Reading the changes in a minibinder against carboxymethylenebutenolidase

Target sequence: MQIELTARDGHRFSAYRTGPEDAARGLVVVQEIFGVNGHMRHVSDHFGALGYAVICPALFDRAERGVELGYAKEDVQRGLALRARIAEDAVLADIQAAADALPTGARRGIVGYCWGGTIAWWGATRMTGFSAAVGYYGGGIVASREATPNCPVQLHFGAEDHGIPLTDVEAIRAAQPGIEVFVYPDAGHGFACEERASFSAPNASVAAERTRIFLDKALPA

Starting binder sequence: RRRFEHLDPFSIRILEALIEQIQETIRRFRDGSISTEDAIREFAYLIEILQVLLNFLEEEEEEEQ

Structure prediction before any mutation:
């Protein structure tokens, strides 16, 4: 269902909320560059079915309200243009508002994809209050690879992701020897998204199972 | 069609947004609202957006061949 949140700077924005209202564990699920579209709601509902309270904040509301994009070339261009208008501090404020809207006392995690994968890393390294972070194909993680995470982190990358060369992934590993970093053969950017041409069912299945196990461990009920 | 002869309007808007963000980061640094470390972090974020745009444009060139 759609809810409204207010960030600490007064910005009002939409979020998708799903899962049990009184769950002992909660997740902030973070969008790619396509808005809180059908895929992001599907991902959120999946975690909801696993028993998590889930909030997926509409980060694009900072630039334009009600944005839901597909995966055509024009959608990629529009998503990049929207992302380019949204400052890091605005993103962090909106993530904090989403985290604060999870059930009182719930253990909190953050899971993100693409742009959201980088933001999940920021949740671990630039915020306090998350007990677990999972990032999928976050291209911006390497730039802050030396930052110290405040919680356990698990990262997933495709070996064929042309925007995230393996040298970047190896630099992340070198900087963060205590973090699980998985690289999937024959997988490109967006390999976990069933609606994209890059979808890889075998790799997506393995990554999803690793995510489930990691979150169960880091966010004990 | 050659990639260097025509930038589409969305690519131009992305570049314009990046310029505005760079200018804003510089203003905040000059007025003391953010530290050097914060400014560097913000520039790294903007560079990643530019890199994503460049990768997208390179893929378009390959599709046109």
């Amino acid at each position: 269902m759609q809810i409204e949140l207010t960030a600490r700077d007064g910005h009002r924005f939409s979020a998708y909320r799903t899962g049990p209202e009184d769950a002992a564990r909660g997740l902030v699920v973070v969008q790619e560059i396509f808005g809180v579209n059908g895929h992001m709601r599907h991902v959120s509902d999946h975690f909801g079915a696993l028993g998590y309270a889930v909030i997926c904040p509409a980060l694009f509301d900072r630039a334009e309200r009600g944005v839901e994009l597909g995966y055509a070339k024009e959608d990629v261009q529009r998503g990049l243009a929207l992302r380019a208008r949204i400052a890091e501090d605005a993103v962090l404020a909106d993530i904090q508002a989403a985290a604060d809207a999870l059930p009182t006392g719930a253990r909190r995690g953050i899971v993100g994809y693409c742009w959201g994968g980088t933001i999940a890393w920021w949740g671990a390294t630039r915020m306090t209050g998350f007990s677990a972070a999972v990032g999928y194909y976050g291209g911006g993680i390497v730039a802050s690879r030396e930052a110290t995470p405040n919680c356990p982190v698990q990262l997933h990358f495709g070996a064929e992701d042309h925007g995230i060369p393996l040298t970047d992934v190896e630099a992340i590993r070198a900087a963060q020897p205590g973090i699980e970093v998985f690289v999937y053969p024959d997988a490109g950017h967006g390999f976990a998204c069933e609606e994209r041409a890059s979808f890889s069912a075998p790799n997506a299945s393995v990554a999803a199972e690793r995510t489930r196990i990691f979150l169960d461990k880091a966010l004990p009920a | 069609r050659r990639r260097f002869e025509h930038l589409d309007p969305f690519s131009i808007r992305i570049l314009e947004a990046l310029i505005e963000q760079i200018q804003e980061t510089i203003r905040r640094f000059r007025d003391g609202s953010i530290s050097t470390e914060d400014a560097i972090r913000e520039f790294a974020y903007l560079i990643e957006i530019l890199q994503v745009l460049l990768n997208f444009l390179e893929e378009e060139e390959e599709e046109e061949q």

The site on the target follows a helix carrying Lys73, Gln77, Leu80, Arg83 and Ala84, passes through a loop at Ile86 and Ala87, and reaches the acidic Glu88 and Asp89. Trp122, Arg126, Gly139 and Gly140 also contribute. The binder meets this surface with two helices, and any residue numbered above 65 belongs to the target.

All structures and outcomes here are computed, and none is measured. Each design is built on and compared with the incumbent, the best design so far, which at first is the starting binder.

Are Q21M in the first helix and R41D, Y45W and E48D in the second neutral when made together? No, they are predicted to be very detrimental. In the incumbent, binder Tyr45 hydrogen bonds to the backbone of target Ile86 and rests against Glu88 and Trp122, while Glu48 forms a salt bridge with Arg83. Gln21 only grazes the target, and Arg41 lies against the similarly charged Arg126. The variant cannot be placed reliably, so its contacts offer no explanation.

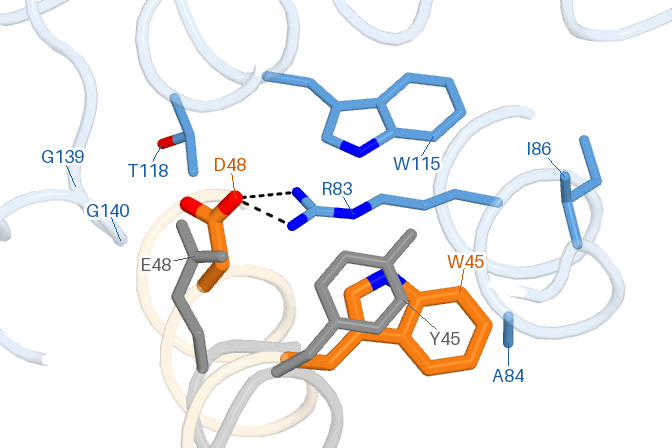
Y45W and E48D near target Arg83, Ile86 and Gly140, with old side chains in gray, new ones in orange and target residues in blue. Here and below, any dashes link polar atoms that lie close in one sampled model; the text follows the consensus of the predictions, so the two can differ.

What do I14V, A17W, Y45E and E48S do to affinity? They lower it sharply in the prediction, and no dependable binding arrangement emerges. In the first helix, Ile14 covers target Leu80 and Ala81, and Ala17 sits against Ala84, where tryptophan may not fit. Glutamate at 45 could repel Glu88, and serine at 48 cannot form a salt bridge. Any of these might contribute.

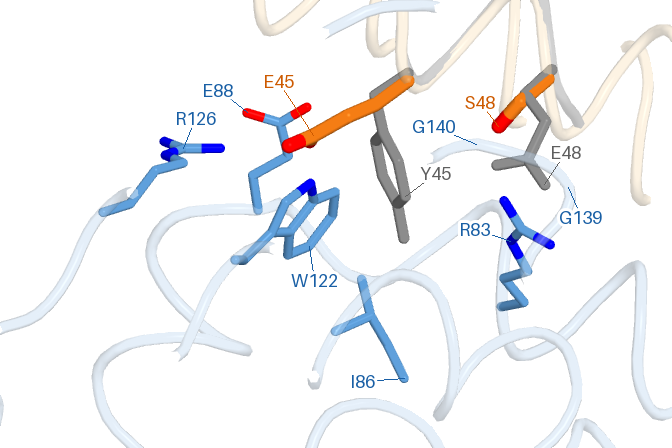
Y45E and E48S laid onto the earlier design's pose, near target Arg83, Glu88 and Trp122.

Suppose you could order the design with D8E, E48R and E60Q: would it bind better or worse than the incumbent? Much worse, by prediction, with its placement left uncertain. Asp8, in a binder loop, hydrogen bonds to target Gln77, while Glu60 in the second helix hardly reaches the target. E48R is a plausible culprit, since it turns the partner of Arg83 into another positive charge.

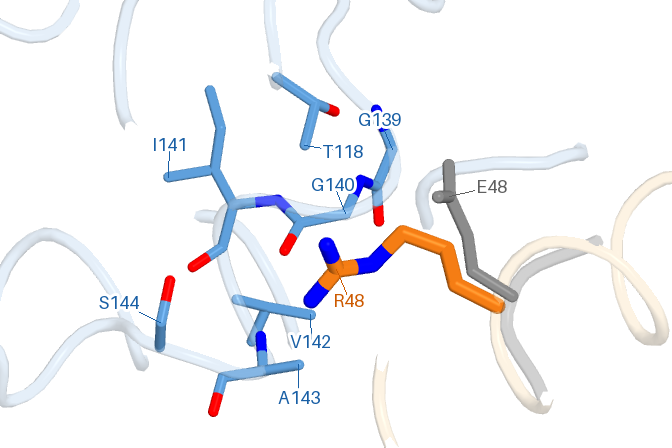
E48R laid onto the earlier design's pose, near target Gly139, Gly140 and Ala143.

Is the V52Q design better, worse or the same? It is predicted to be far better and becomes the incumbent. Valine at this second-helix position lies against target Leu80. Glutamine keeps that contact and adds a hydrogen bond to Arg83. This change stands alone, and the likely reason it helps is that its carbon stem suits the leucine while its amide suits the arginine.

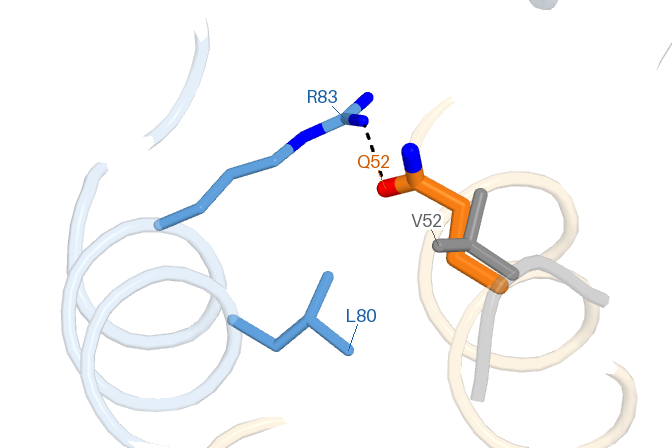
V52Q beside target Leu80 and Arg83.

Is the combination F10D, L18I, A44N and Q51R neutral for binding? No, it is predicted to be beneficial, and all four changes are carried forward. In the first helix, Asp10 touches target Gln77 as phenylalanine did, and position 18 still only brushes Ala84. In the second, Asn44 makes fuller contact with Ala143, while position 51 still finds no lasting partner. Binder Ser11 gains a hydrogen bond to Gln77, and Ile14 and Glu60 gain contacts too, so the benefit may reflect a slightly different seating.

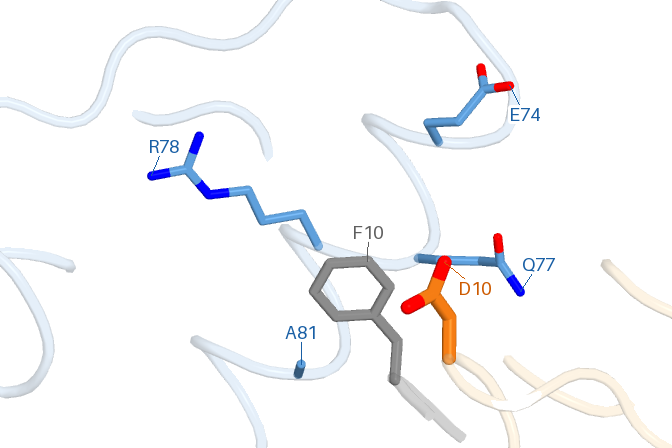
F10D near target Glu74, Gln77, Arg78 and Ala81.

How do R41M and Q52R affect affinity? Predicted affinity falls steeply. Methionine keeps the contact with target Arg126 without the charge repulsion. Arg52 still touches Leu80, but replaces the hydrogen bond to Arg83 with a nearby positive charge, and binder Glu48 loses its bond to the Gly140 backbone. Repulsion from Arg83 is the likelier cause, though neither change is tried alone.

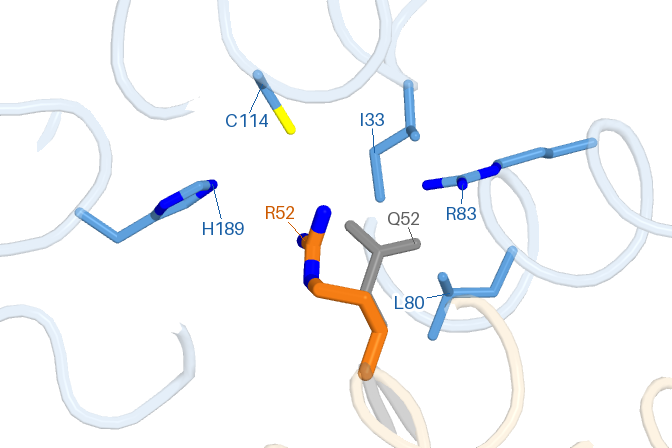
Q52R near target Leu80 and Arg83.

Would a design carrying A17M, F56D and E60D be a better or worse one to order? Far worse, with no trustworthy placement in the prediction. In the incumbent, Ala17 skims target Ala84 and Arg85, Glu60 touches Lys73, and Phe56 in the second helix spreads across Lys73, Val76 and Gln77. Aspartate offers little of that ring's nonpolar surface, which may account for part of the loss.

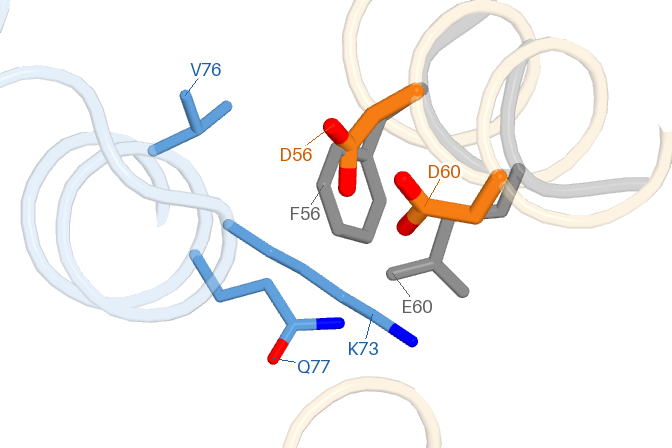
F56D and E60D near target Lys73, Val76 and Gln77.

Is the design with S11F and Y45Q better, worse or the same? It is modelled as much worse. Phenylalanine at 11, in the first helix, gives up serine's hydrogen bond to target Gln77 and gains nothing. Gln45 keeps Trp122 and bonds to Arg83, but lets go of Glu88 and the Ile86 backbone. A new salt bridge from binder Arg41 to Glu88 apparently cannot compensate.

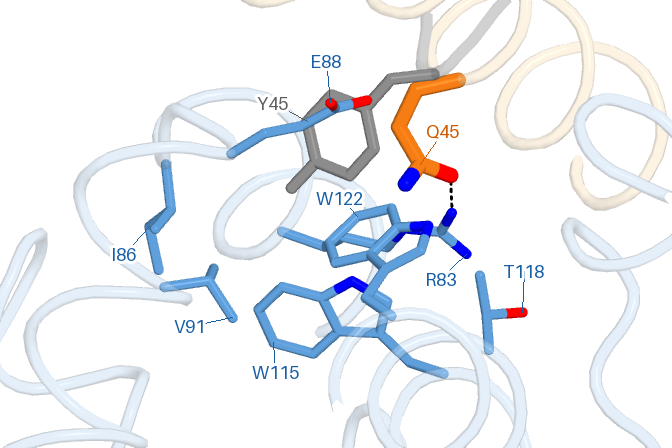
Y45Q among target Arg83, Ile86, Glu88 and Trp122.

Is D8E by itself a neutral change? Yes, predicted binding is about the same, and the incumbent stays. The longer glutamate loses the hydrogen bond to target Gln77 and only brushes it. That bond seems dispensable, which suggests that the earlier loss with D8E owed more to E48R or E60Q.

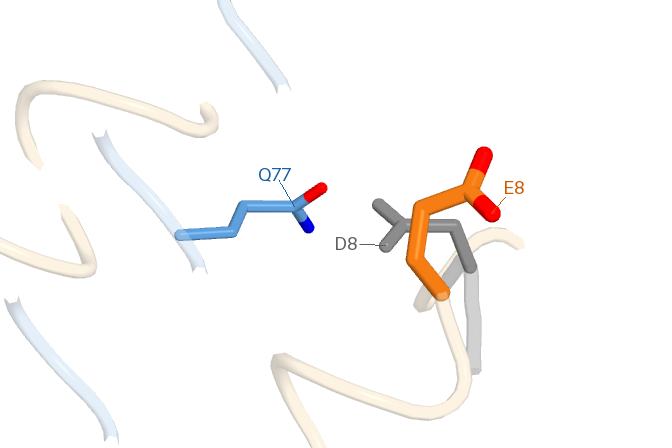
D8E beside target Gln77.

What do I14T and E42Q do to affinity? They raise it in the prediction, and both are kept. Thr14 trades isoleucine's contacts with target Gln77, Leu80 and Ala81 for a hydrogen bond to the Ala81 backbone. In the second helix, Gln42 removes a negative charge near Asp89 and bonds to the Glu88 backbone. Binder Asp10, Ala17 and Gln21 also gain contacts. Either change could be responsible.

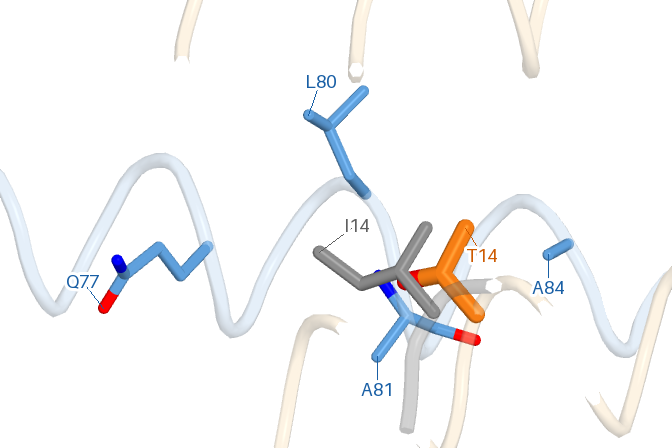
I14T near target Gln77, Leu80, Ala81 and Ala84.

If you ordered the design with I49Q, Q52I and F56Y, should you expect better or worse binding? Worse, according to the prediction. Gln49, in the second helix, keeps isoleucine's contacts with target Arg83 and Ala84 and adds hydrogen bonds to Arg83 and the Leu80 backbone. Tyr56 bonds to the Lys73 backbone. However, Ile52 retains only Leu80, and binder Gln21, Asn44 and Tyr45 each lose an interaction. Giving up the bond from Gln52 to Arg83 may outweigh the additions.

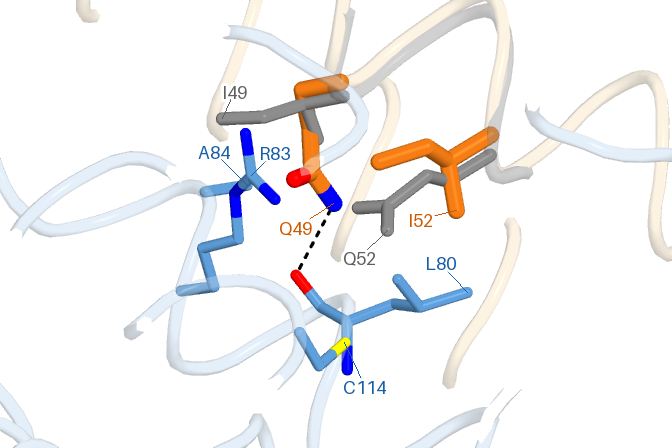
I49Q and Q52I near target Leu80, Arg83 and Ala84.

Do D8S, R28E and E48K leave the design better, worse or the same? Far worse in computed binding. Ser8 loses the bond to target Gln77, and Glu28 in the first helix abandons arginine's salt bridge with Asp89. Lys48 leaves Arg83, Gly139 and Gly140 to pair with Asp168. The two charge reversals probably cost more than this new pairing returns.

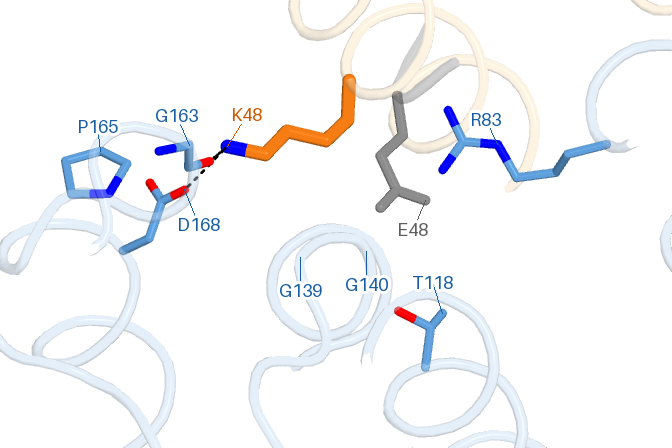
E48K with target Arg83, Gly139, Gly140 and Asp168.

Are R13A, Y45R, L53F and F56K neutral as a group? No, they are predicted to be strongly detrimental, and the binder's position becomes uncertain. Arg13 and Leu53 only graze target Ala81 and Leu80, respectively, but Tyr45 and Phe56 have broad contacts. Their replacements could bring positive charges near Arg83 and Lys73, a possible source of repulsion.

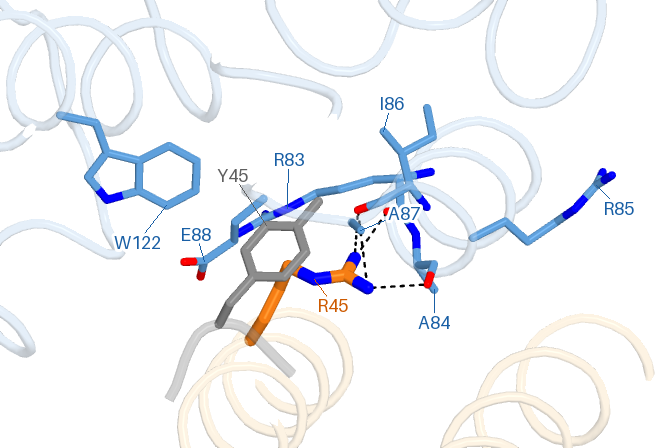
Y45R near target Arg83, Ile86, Glu88 and Trp122.

What happens to affinity with A17G, Y45N and E48D? It is predicted to rise, and this design becomes the incumbent. Gly17 keeps only a faint contact where alanine met target Ala84 and Arg85. Asn45 gives up tyrosine's backbone bonds but hydrogen bonds to Arg83 and still touches Glu88 and Trp122. Asp48 preserves the Arg83 salt bridge and the Gly140 backbone bond. Binder Gln21 gains bonds to the Ile86 and Ala87 backbone, so the smaller residues may let the helices settle closer. E48D also appeared in a much poorer design, so its company evidently matters.

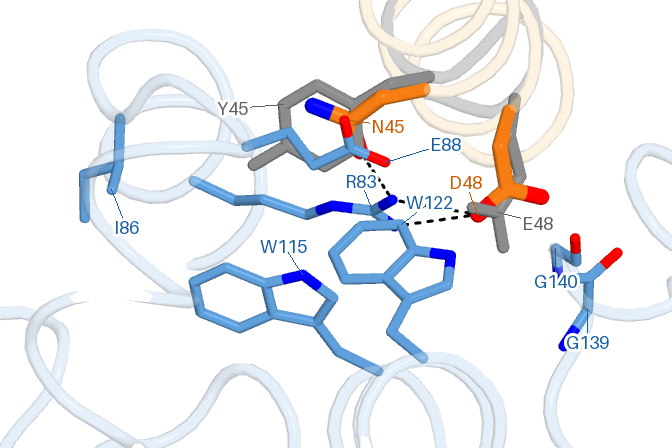
Y45N and E48D near target Arg83, Glu88, Trp122 and Gly140.

Would the design with N55F and E62R, both in the second helix, be a better or worse order? Neither, as predicted binding is about the same, so it is not adopted. Phe55 rests against target His162 and Gly163, which asparagine only skims, and position 62 has no stable contact either way. The added surface brings no evident reward.

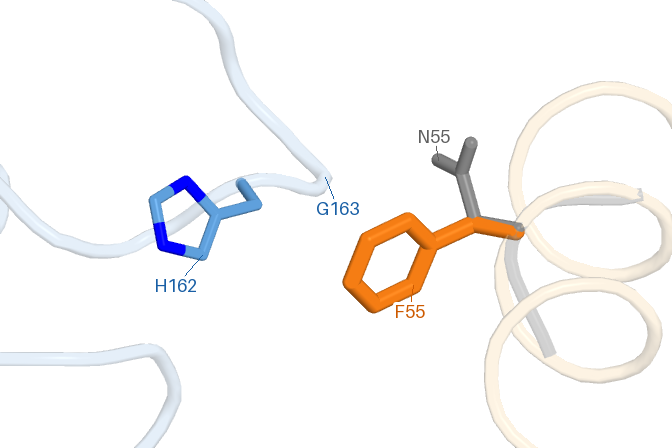
N55F beside target His162 and Gly163.

Is the I34A design better, worse or the same? About the same in the prediction, and the incumbent remains. Position 34 lies in the loop between the binder's helices, and neither residue holds on to the target. Binder Ile49 picks up a contact with Leu80, to no clear effect.

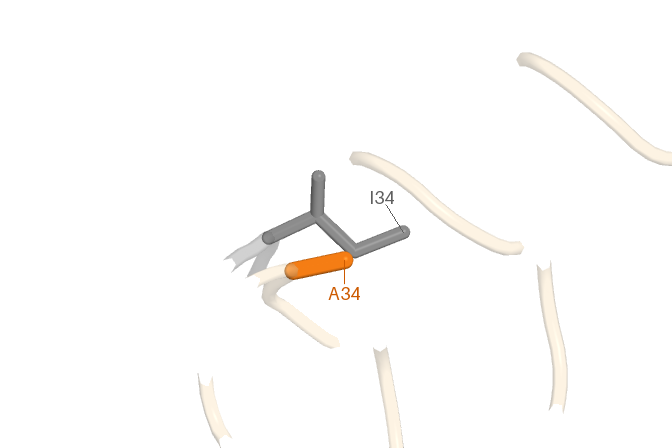
I34A, with no target residue close enough to be drawn.

Is combining I34A with R41H, N45D and N55V neutral? Yes, it is predicted to be roughly neutral, and the changes are not kept. His41 replaces the repulsion from target Arg126 with a hydrogen bond, and Asp45 turns the bond to Arg83 into a salt bridge. Positions 34 and 55 still contribute little. Meanwhile, binder Gln52 loses Arg83, and Gln21 exchanges its Ile86 and Ala87 backbone bonds for one to Arg85. Gains and losses may cancel.

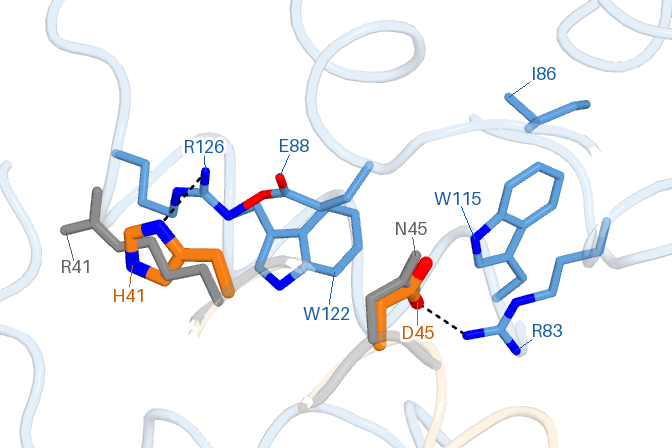
N45D and R41H near target Arg83, Glu88, Trp122 and Arg126.

What do Q21M, R41W, Q42K and N45Q do to affinity? They lower the predicted affinity, and the incumbent stays. Trp41 covers more of the target than arginine, including Leu92 and Trp122, and Lys42 swaps a backbone bond for salt bridges with Glu88 and Asp89. Yet Met21 can only lie against the backbone stretch that glutamine hydrogen bonds to. Gln45 and Gln52 lack the bonds to Arg83, and Asp48 loses Gly140. These polar links seem worth more than the additions.

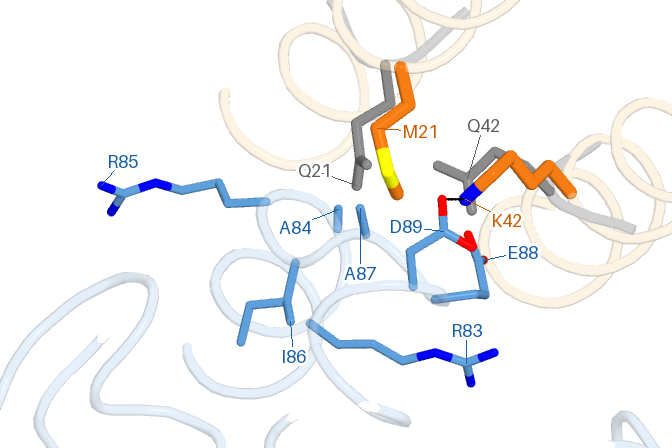
Q21M and Q42K along target Ala84, Ile86, Ala87, Glu88 and Asp89.

The best design overall carries V52Q, F10D, L18I, A44N, Q51R, I14T, E42Q, A17G, Y45N and E48D. It is predicted to bind far better than the starting binder, with a confidently modelled interface in which binder Arg51 also pairs with target Asp168.

Final binder sequence: RRRFEHLDPDSIRTLEGIIEQIQETIRRFRDGSISTEDAIRQFNNLIDILRQLLNFLEEEEEEEQ

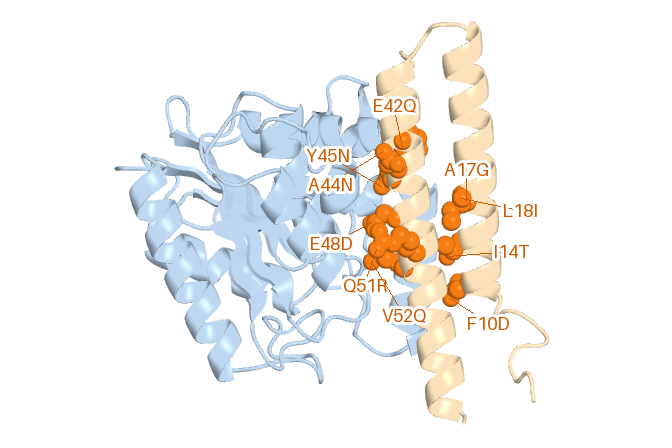
The whole final complex, with the target in pale blue, the binder in pale orange and side chains that differ from the start as orange spheres.

The predictions favor surrounding target Arg83 with polar partners: glutamine at binder position 52, an acid at 48, and asparagine or aspartate at 45. Only Gln52 has its benefit shown in isolation. They also favor hydrogen bonds to exposed target backbone from Thr14, Gln21 and Gln42, with a small residue at 17. The best design retains Ile49 against Arg83 and Ala84, Phe56 across Lys73, Val76 and Gln77, and Arg28 paired with Asp89, while positions 8, 34, 55 and 62 appear tolerant. On evidence from grouped changes, the predictions argue against positive charges at 45, 48 or 52, a charged residue at 56, an acid at 28, and extra bulk that comes at the cost of hydrogen bonds.